# Shaping a nanobody against an eRF1 domain-containing protein

One lysine stood out on the target, an eRF1 domain-containing protein from the TACK group of archaea. Projecting from a helix beside a largely hydrophobic surface, it formed the only salt bridge with the starting binder, a 126-residue nanobody.

Target sequence: MGAVKKLVLADTMLRETSDEKRLQIEALMKEVERKGGRIIVVSTGHEAGAKLLALGGVAALLRFAQR

Starting nanobody: QVQLVESGGGLVQAGGSLRLSCAVSGRTSSILAIGWFRQAPGKEREFVAGINWDVGSTYVADSAKGRFTISRDNAKNSVYLQMDSLKPEDTALYYCAALDLLSLLESGGDKGYAYWGQGTQVTVSS

A model of the two together, with the target as the first chain:
């Protein structure tokens, strides 16, 4: 499996969710980084971030080739 | 596991309204979002509207903006799509789907919406 993935996270998910869900999100972020992926935090003050938030605030992008 | 059942579809005249329901059951504590999608014959499935389960933030696709509203009932595990000013081009099979955090963790972030309903048909006559 290609190890390099991008995890895109709306910043609101780190501030306005329950403590339990925030810990789970942090665990996901750490797992992605341990596997060589990258974390991209986006602002919900822009349309793309607001759309991401409405879609759950978390998205994964697979890369088929490493950089 | 998460289970989704859509209801509320039917035949309606152009200009009319329908309210779709998405009943969510099973392990709901890890749900991040519910989305509505639709697929017309011969076309690709498209996003219609979404709502963040915890935060309640909503987004409606441009084709439905101003006409459709997504909402949830916190006392029930239900999400609704209120569809007003319906047009014949809104005719499609409508699905609700759930983005689940545990499914994302198990897939290492590889999956989008992991759970889907069977769909409810909306037909808008001219």
């Amino acid at each position: 499996m290609g190890a390099v993935k991008k995890l895109v996270l709306a910043d609101t998910m780190l501030r306005e969710t329950s403590d339990e869900k925030r810990l789970q999100i942090e665990a996901l972020m750490k797992e992605v980084e341990r596997k060589g992926g990258r974390i991209i935090v986006v602002s919900t003050g822009h349309e793309a971030g607001a759309k991401l938030l409405a879609l759950g605030g978390v998205a994964a992008l697979l890369r088929f080739a490493q950089r | 596991q998460v289970q989704l059942v859509e209801s509320g579809g039917g035949l309606v005249q152009a200009g009319g309204s329908l309210r779709l329901s998405c009943a969510v059951s099973g392990r709901t504590s890890s749900i991040l979002a519910i989305g509505w999608f639709r697929q017309a014959p011969g076309k690709e499935r498209e996003f219609v509207a979404g709502i963040n389960w915890d935060v309640g933030s909503t987004y409606v696709a441009d084709s439905a903006k101003g006409r459709f509203t997504i909402s949830r009932d916190n006392a029930k595990n239900s999400v609704y799509l209120q569809m007003d000013s319906l047009k014949p081009e809104d005719t499609a099979l409508y699905y609700c789907a759930a983005l689940d955090l545990l499914s994302l963790l198990e897939s290492g972030g590889d999956k989008g919406y992991a759970y889907w309903g069977q769909g409810t048909q909306v037909t808008v006559s001219s």

That lysine, target Lys21, paired with binder Asp54. The nanobody's CDR1 loop lay alongside it, CDR2 followed target Leu53 and Ala54, and CDR3 reached target Gln24, Ile25 and Leu28. Numbering is sequential along each chain and follows no antibody scheme.

Every structure, and every gain, loss or tie described here, was computed and not measured. At each step a script made swaps in the best nanobody so far, called the reference.

## 1. CDR2 and CDR3

Ile51Thr and Leu101Met altered a residue hydrogen-bonded to target Ala54, backbone to backbone, and one resting on target Gln24 and Ile25. Our model estimated that the pair boosted binding greatly, and it became the reference. Met101 additionally reached target Leu28, while Thr51 only grazed Ala54. Binder Ser29 and Ser57 gained hydrogen bonds to target Lys21 and Ala54, respectively. Methionine's flexible length plausibly suited the helix face, although neither swap was isolated.

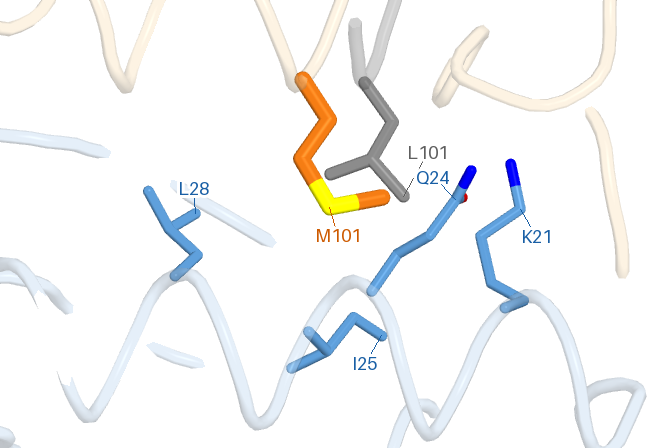
Leu101Met beside target Lys21, Gln24, Ile25 and Leu28, with the old side chain gray, the new one orange and target residues blue. Each close-up shows one of several predicted models, with close polar atoms joined by dashes; some don't hold up in repeat predictions, and the text doesn't count them.

## 2. CDR1 and CDR3

Ile31Phe replaced a residue whose backbone bonded to target Lys21, and Ser107Ile one that brushed target Leu62. The variant's predicted affinity stayed roughly level, so the reference stood. Phe31 kept the bond, as a main-chain interaction would allow, and Ile107 found no lasting partner.

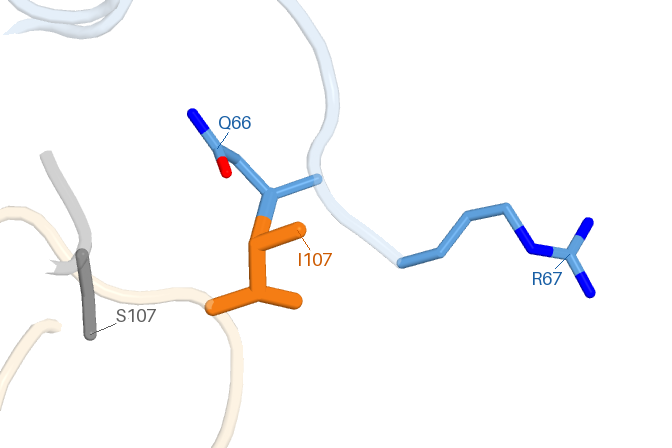
Ser107Ile near target Gln66 and Arg67, with the old binder laid onto the new pose.

## 3. Two hydrophobic positions

Leu32Gln changed the residue against target Gly56 and Val58, and Met101Ile the one against target Gln24, Ile25 and Leu28. For this pair, predicted binding was far lower, and no reliable complex emerged. A polar amide on a nonpolar surface, or a shorter, branched side chain on the helix, could have been responsible.

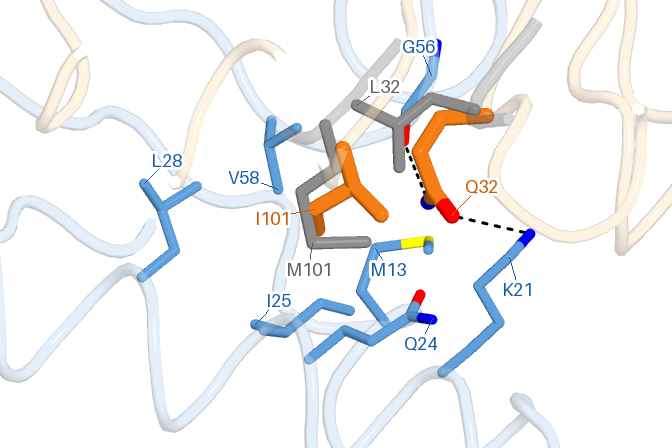
Leu32Gln and Met101Ile among target Met13, Lys21, Ile25, Leu28 and Val58.

## 4. Branched side chains

Thr51Ile, Val55Thr, Met101Leu and Leu104Val came together. The old residues had, respectively, grazed target Ala54, touched Glu16 and Leu53, covered Gln24, Ile25 and Leu28, and met Val58 and Ala60. The computed verdict was greatly reduced binding. Leu101 kept target Leu28 but traded Gln24 and Ile25 for Val58, Val104 moved to target Ala59, and Ile51 and Thr55 made only faint contact. Binder Ser29, Asn52 and Ser57 lost hydrogen bonds, suggesting a broadly loosened fit.

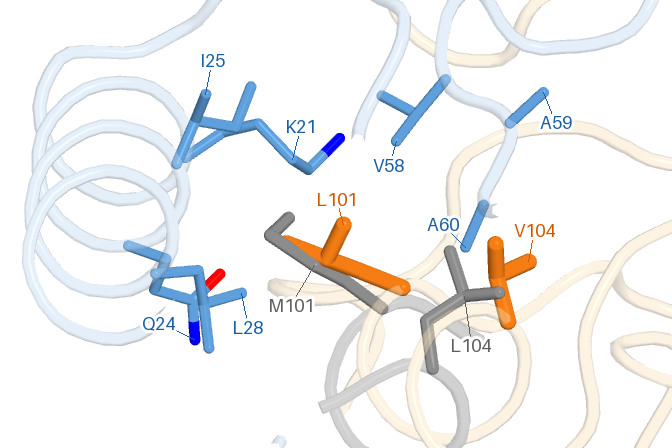
Met101Leu and Leu104Val near target Gln24, Ile25, Leu28, Val58 and Ala59.

## 5. The interface margins

Ser30Thr altered a residue skimming target Lys21 and Gln24, and Asp110Leu one without steady contact. Our model estimated that they diminished binding. Thr30 skimmed only Gln24 and Leu110 remained unengaged, so the contacts left the decline largely unexplained.

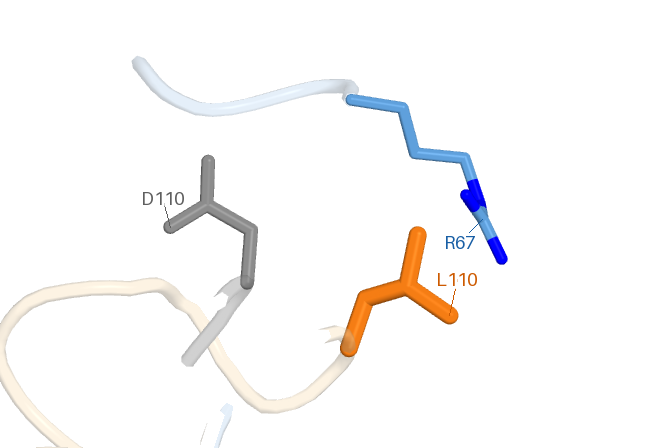
Asp110Leu near target Arg67, with the old binder laid onto the new pose.

## 6. Charges in all three loops

This step combined Ile31Arg, Asn52Asp, Leu104Met and Gly108Arg. Ile31 had bonded to target Lys21, Asn52 to the backbone of target Leu53 and Ala54, and Leu104 had touched target Val58 and Ala60, while Gly108 brushed Ala60 and Leu62. Predicted affinity sank far below the reference, with no dependable pose. Aspartate lacks asparagine's side-chain hydrogen-bond donor, and Arg31 may have repelled Lys21, but individual effects could not be separated.

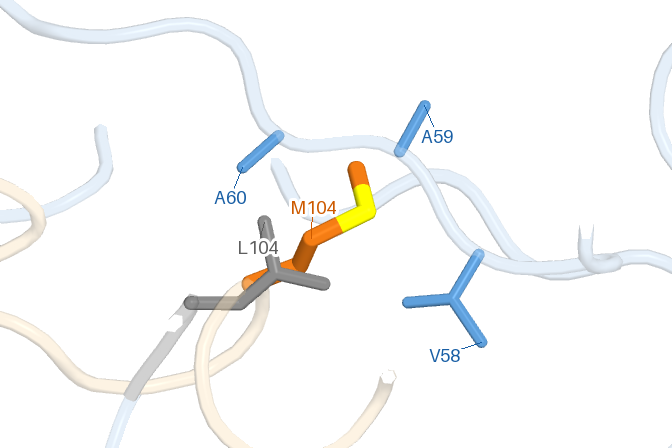
Leu104Met near target Val58, Ala59 and Ala60, with the variant laid onto the earlier pose.

## 7. Positions 31 and 107

Ile31Val and Ser107Glu revisited the backbone bond to target Lys21 and the light touch on target Leu62. For these swaps, modelled binding was about steady, and neither was kept. Val31 preserved the bond, and Glu107 settled against target Ala3. Both positions appeared tolerant.

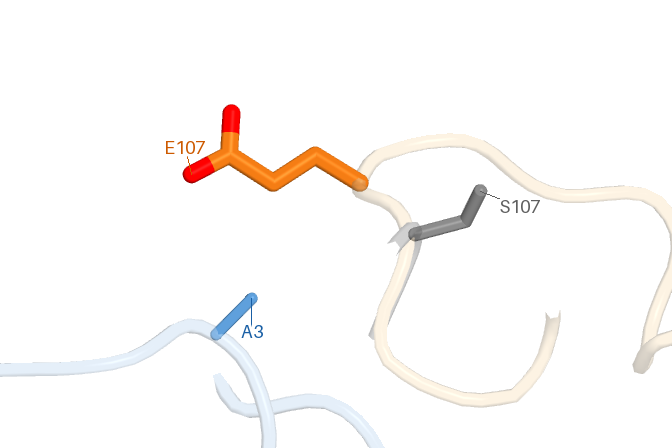
Ser107Glu beside target Ala3.

## 8. Positions 32 and 107

Leu32Phe enlarged the residue on target Gly56 and Val58, while Ser107Gly trimmed the one near target Leu62. The computed verdict was essentially unchanged binding, leaving the reference in place. Phe32 added target Met13, Lys21 and Ile25, and Gly107 still brushed Leu62. However, binder Met101 lost Ile25 and binder Asn52 stopped packing on Leu53, so the ring may merely have redistributed contact.

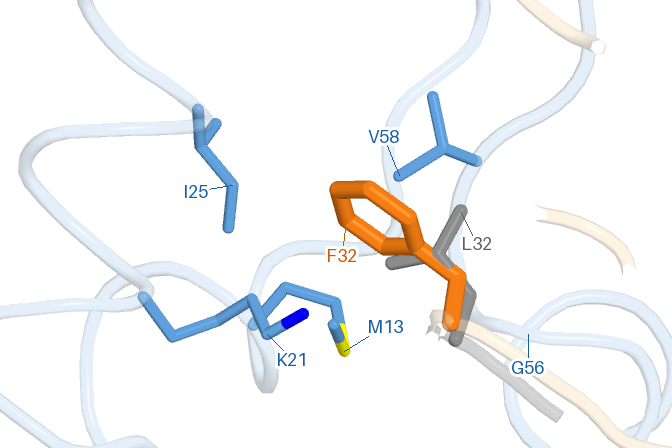
Leu32Phe among target Met13, Lys21, Ile25, Gly56 and Val58.

## 9. Positions 50 and 104

Gly50Ser changed a residue scarcely touching target Ala54, and Leu104Val one lying on target Val58 and Ala60. Our model estimated that they strengthened binding, and this variant became the reference. Ser50 hydrogen-bonded to the Ala54 backbone, Val104 met target Ala59, and binder Leu105 picked up target Val4. The small hydroxyl may have helped offset backbone bonds lost by binder Ser29 and Asn52, though its contribution was not isolated.

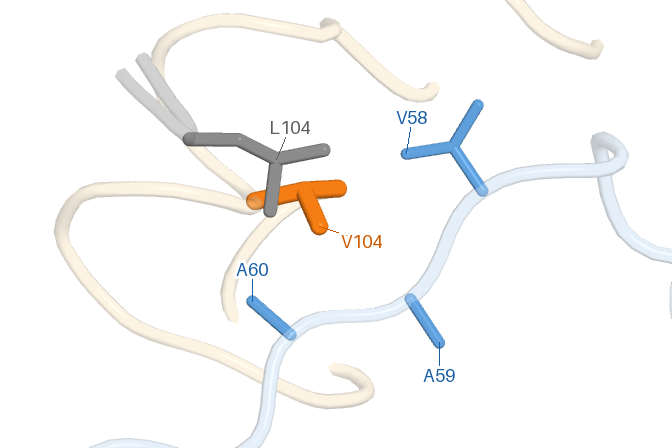
Leu104Val beside target Val58, Ala59 and Ala60.

## 10. Positions 33 and 99

Ala33Gly and Leu99Phe replaced two residues in light contact with target Leu55 and Gly56. The variant's expected affinity fell below the reference. Both contacts stayed light, with Phe99 also grazing target Val58. Despite gains at binder Ser50 and Asn52, binder Tyr59 lost target Leu55 and binder Leu105 lost target Val4. The ring perhaps disturbed its neighbours without finding a pocket.

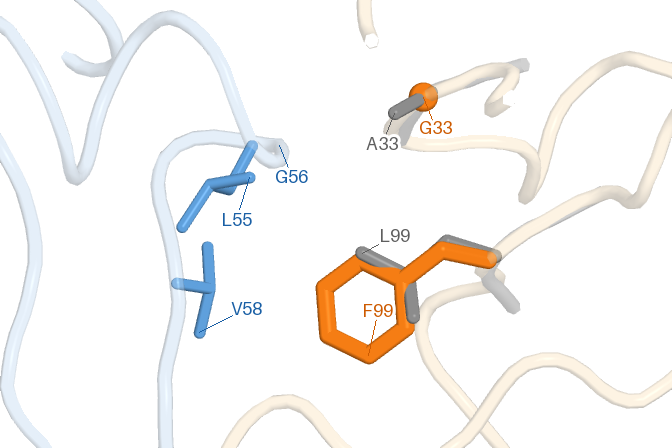
Leu99Phe and Ala33Gly near target Leu55, Gly56 and Val58.

## 11. The tip of CDR2

Val55His altered the residue on target Thr12 and Glu16. Ser57Gly removed a side chain that lay on target Leu53 and Ala54 and bonded to the latter's backbone. For the pair, predicted binding was lower. His55 exchanged Glu16 for Leu53, Gly57 hardly reached Ala54, and binder Asp54 lost target Thr17. The loop had probably become less snug.

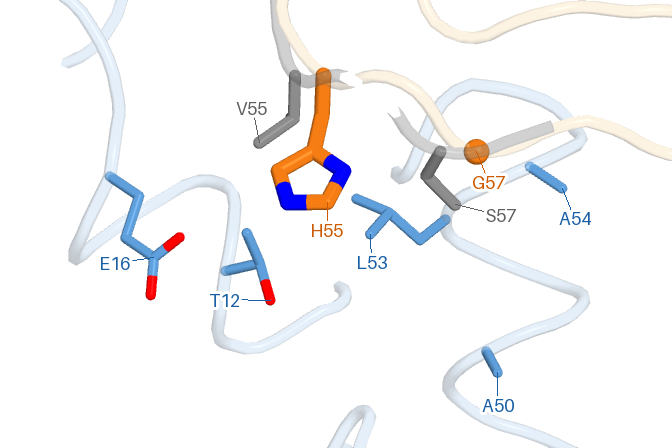
Val55His and Ser57Gly near target Thr12, Glu16, Leu53 and Ala54.

## 12. Three serines and an isoleucine

Ile31Val, Ser50Leu, Ser57Asp and Ser107Gly affected the backbone bond to target Lys21, both serine bonds to target Ala54, and a faint contact with target Leu62. The computed verdict was sharply reduced binding, without a credible complex. Because Val31 and Gly107 had been tolerated earlier, suspicion fell on the bulk of Leu50 and the charge of Asp57 beside the target backbone.

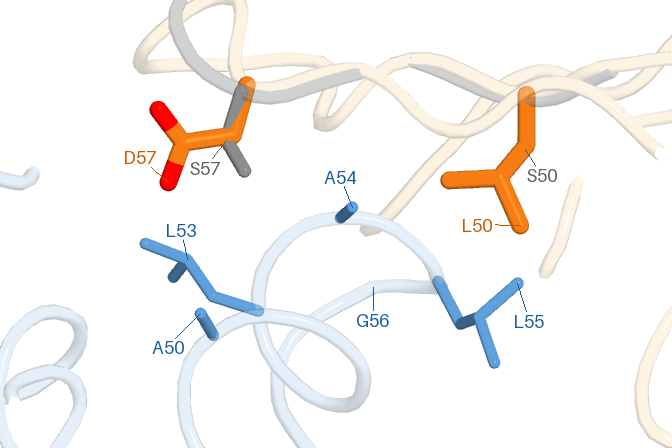
Ser57Asp and Ser50Leu near target Leu53, Ala54 and Leu55, with the variant laid onto the earlier pose.

## 13. CDR2 with position 101

Ser50Gly and Ser57Ala removed the hydroxyls facing target Ala54. They accompanied Val55Thr, on target Thr12 and Glu16, and Met101Leu, on target Lys21, Gln24, Ile25 and Leu28. Our model estimated that the set weakened binding. Both serine bonds vanished, although Ala57 still packed against the target. As in step 4, Thr55 touched only lightly and Leu101 shifted to target Leu28 and Val58, suggesting that valine and methionine fitted better.

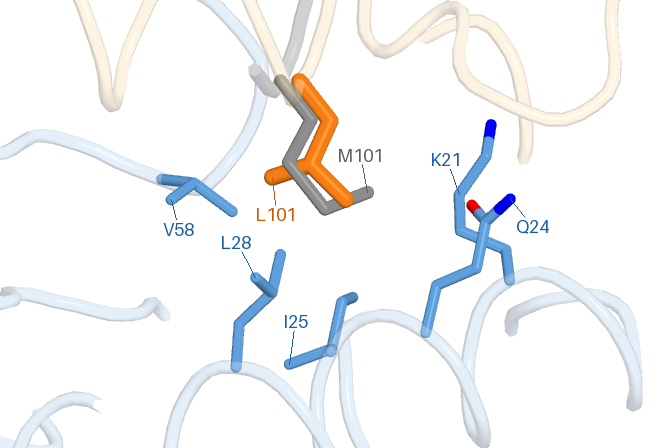
Met101Leu near target Lys21, Gln24, Ile25, Leu28 and Val58.

## 14. Two basic side chains

Ser29Lys replaced a residue skirting target Glu20, Lys21 and Gln24, and Ser57Arg one nestled against target Leu53 and Ala54. Predicted affinity dropped far below the reference, and the binder could not be placed reliably. Crowding at position 57, or repulsion from target Lys21 and Lys51, offered possible explanations.

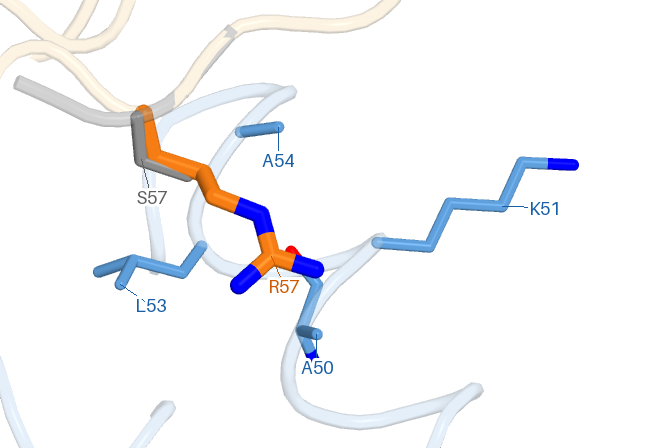
Ser57Arg near target Ala50, Lys51, Leu53 and Ala54, with the variant laid onto the earlier pose.

## 15. Positions 30 and 50

Ser30Gln changed a slight contact with target Lys21 and Gln24, and Ser50Leu a hydrogen bond to target Ala54. For this variant, computed binding was much lower, with no trustworthy pose. Leu50 had now appeared in two such outcomes, consistent with a tight space, though Gln30 could also have contributed.

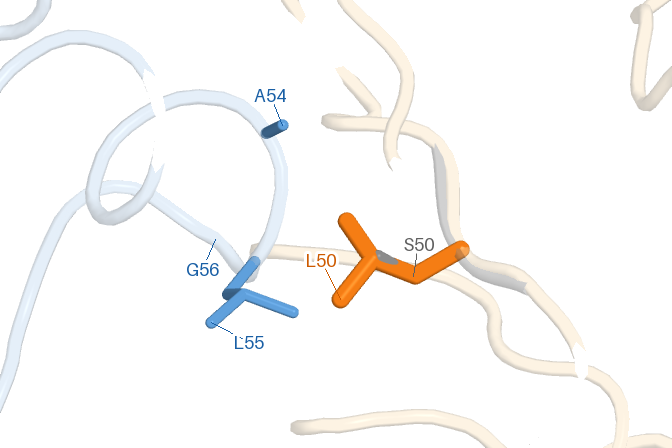
Ser50Leu near target Ala54, Leu55 and Gly56, with the variant laid onto the earlier pose.

## 16. Across the three loops

Ser30Pro and Ile31Leu altered residues beside target Lys21. They came with Ser57Asp, on target Leu53 and Ala54, and Leu102His, where leucine had grazed target Leu28. The modelled verdict was severely reduced binding, and the pose was uncertain. Asp57 was again suspect, but proline might equally have distorted the CDR1 backbone.

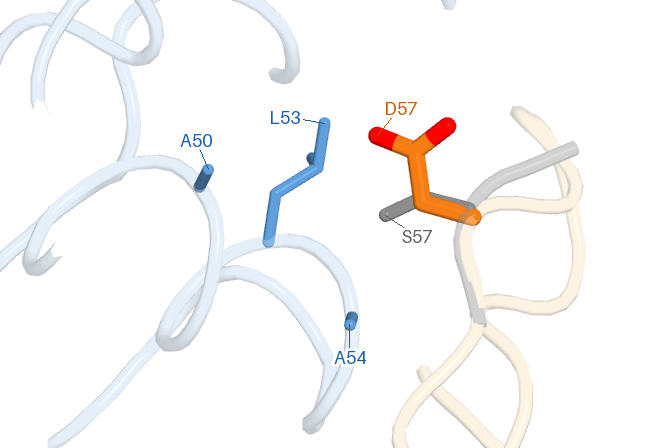
Ser57Asp near target Ala50, Leu53 and Ala54, with the variant laid onto the earlier pose.

## 17. Positions 51, 59, 99 and 105

Thr51Ile, Tyr59Ile, Leu99Lys and Leu105Thr were made together. The old residues had, respectively, grazed target Ala54, covered Lys51 and Leu55, brushed Leu55 and Gly56, and touched Met1, Val4 and Leu28. Our model estimated that the set boosted binding, and it became the reference.

Lys99 hydrogen-bonded to the backbone of target Leu55, and Ile59 added target Ala54. Thr105 retained target Val4 and Leu28, while Ile51 remained marginal. Binder Ser29 gained backbone bonds to target Lys21 and Gln24, whereas binder Ser57 lost its bond to Ala54. Lysine's long reach to the target backbone plausibly helped, but no swap could be credited alone.

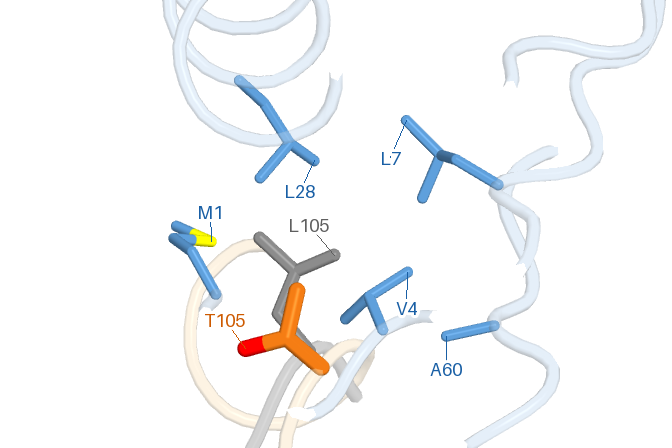
Leu105Thr near target Met1, Val4, Leu7, Leu28 and Ala60.

## 18. Positions 30, 51, 54 and 109

This step combined Ser30Val, Ile51Trp, Asp54Ser and Gly109Ala. Ser30 had skimmed target Lys21 and Gln24, Ile51 had grazed target Ala54, and Gly109 had no steady partner. Asp54 had touched target Thr17 and formed the salt bridge with Lys21. Predicted affinity sank far below the reference, and no convincing complex formed. Removing the charge partner was a likely cause, as was forcing tryptophan into CDR2.

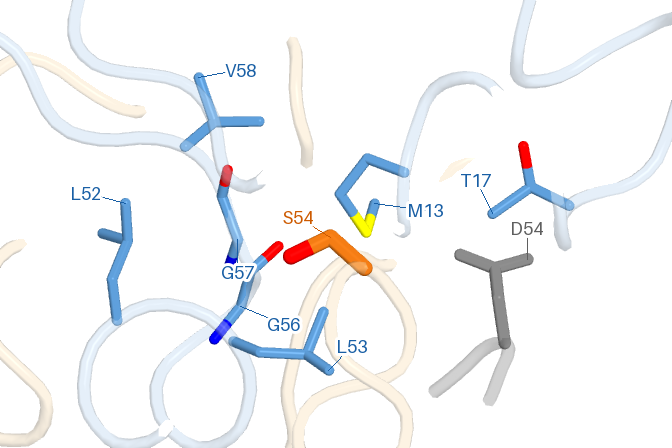
Asp54Ser near target Met13, Thr17, Leu53 and Gly56, with the variant laid onto the earlier pose.

## What the predictions favored

The best design came from step 17, with a confidently modelled interface and predicted binding far above the start. It carried Gly50Ser, Tyr59Ile, Leu99Lys, Leu101Met, Leu104Val and Leu105Thr, with position 51 restored to isoleucine.

Final nanobody: QVQLVESGGGLVQAGGSLRLSCAVSGRTSSILAIGWFRQAPGKEREFVASINWDVGSTIVADSAKGRFTISRDNAKNSVYLQMDSLKPEDTALYYCAAKDMLSVTESGGDKGYAYWGQGTQVTVSS

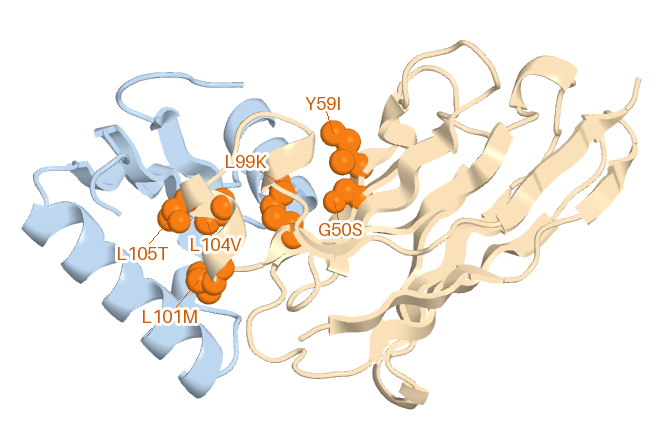
The final complex, with the target pale blue, the binder pale orange and side chains differing from the start as orange spheres.

The predictions favored hydrogen bonds to the target backbone from Leu53 to Leu55, supplied by compact Ser50 and Asn52 and by long Lys99. Target Lys21 was met by acidic Asp54 and the CDR1 backbone. Around these polar anchors, the favored packing placed binder Met101 on the Gln24, Ile25 and Leu28 helix face, Leu32 and Val104 on target Val58, Phe47 and Ile59 on target Leu55, Val55 and Ser57 on target Leu53, and Thr105 on target Val4 and Leu28.

Binder positions 31 and 107 tolerated several side chains, and an aromatic at 32 brought no evident benefit. Although swaps were never tested singly, the predictions argued against bulk at 50, charge or glycine at 57, a polar residue at 32, branched replacements for Met101, and giving up Asn52 or Asp54.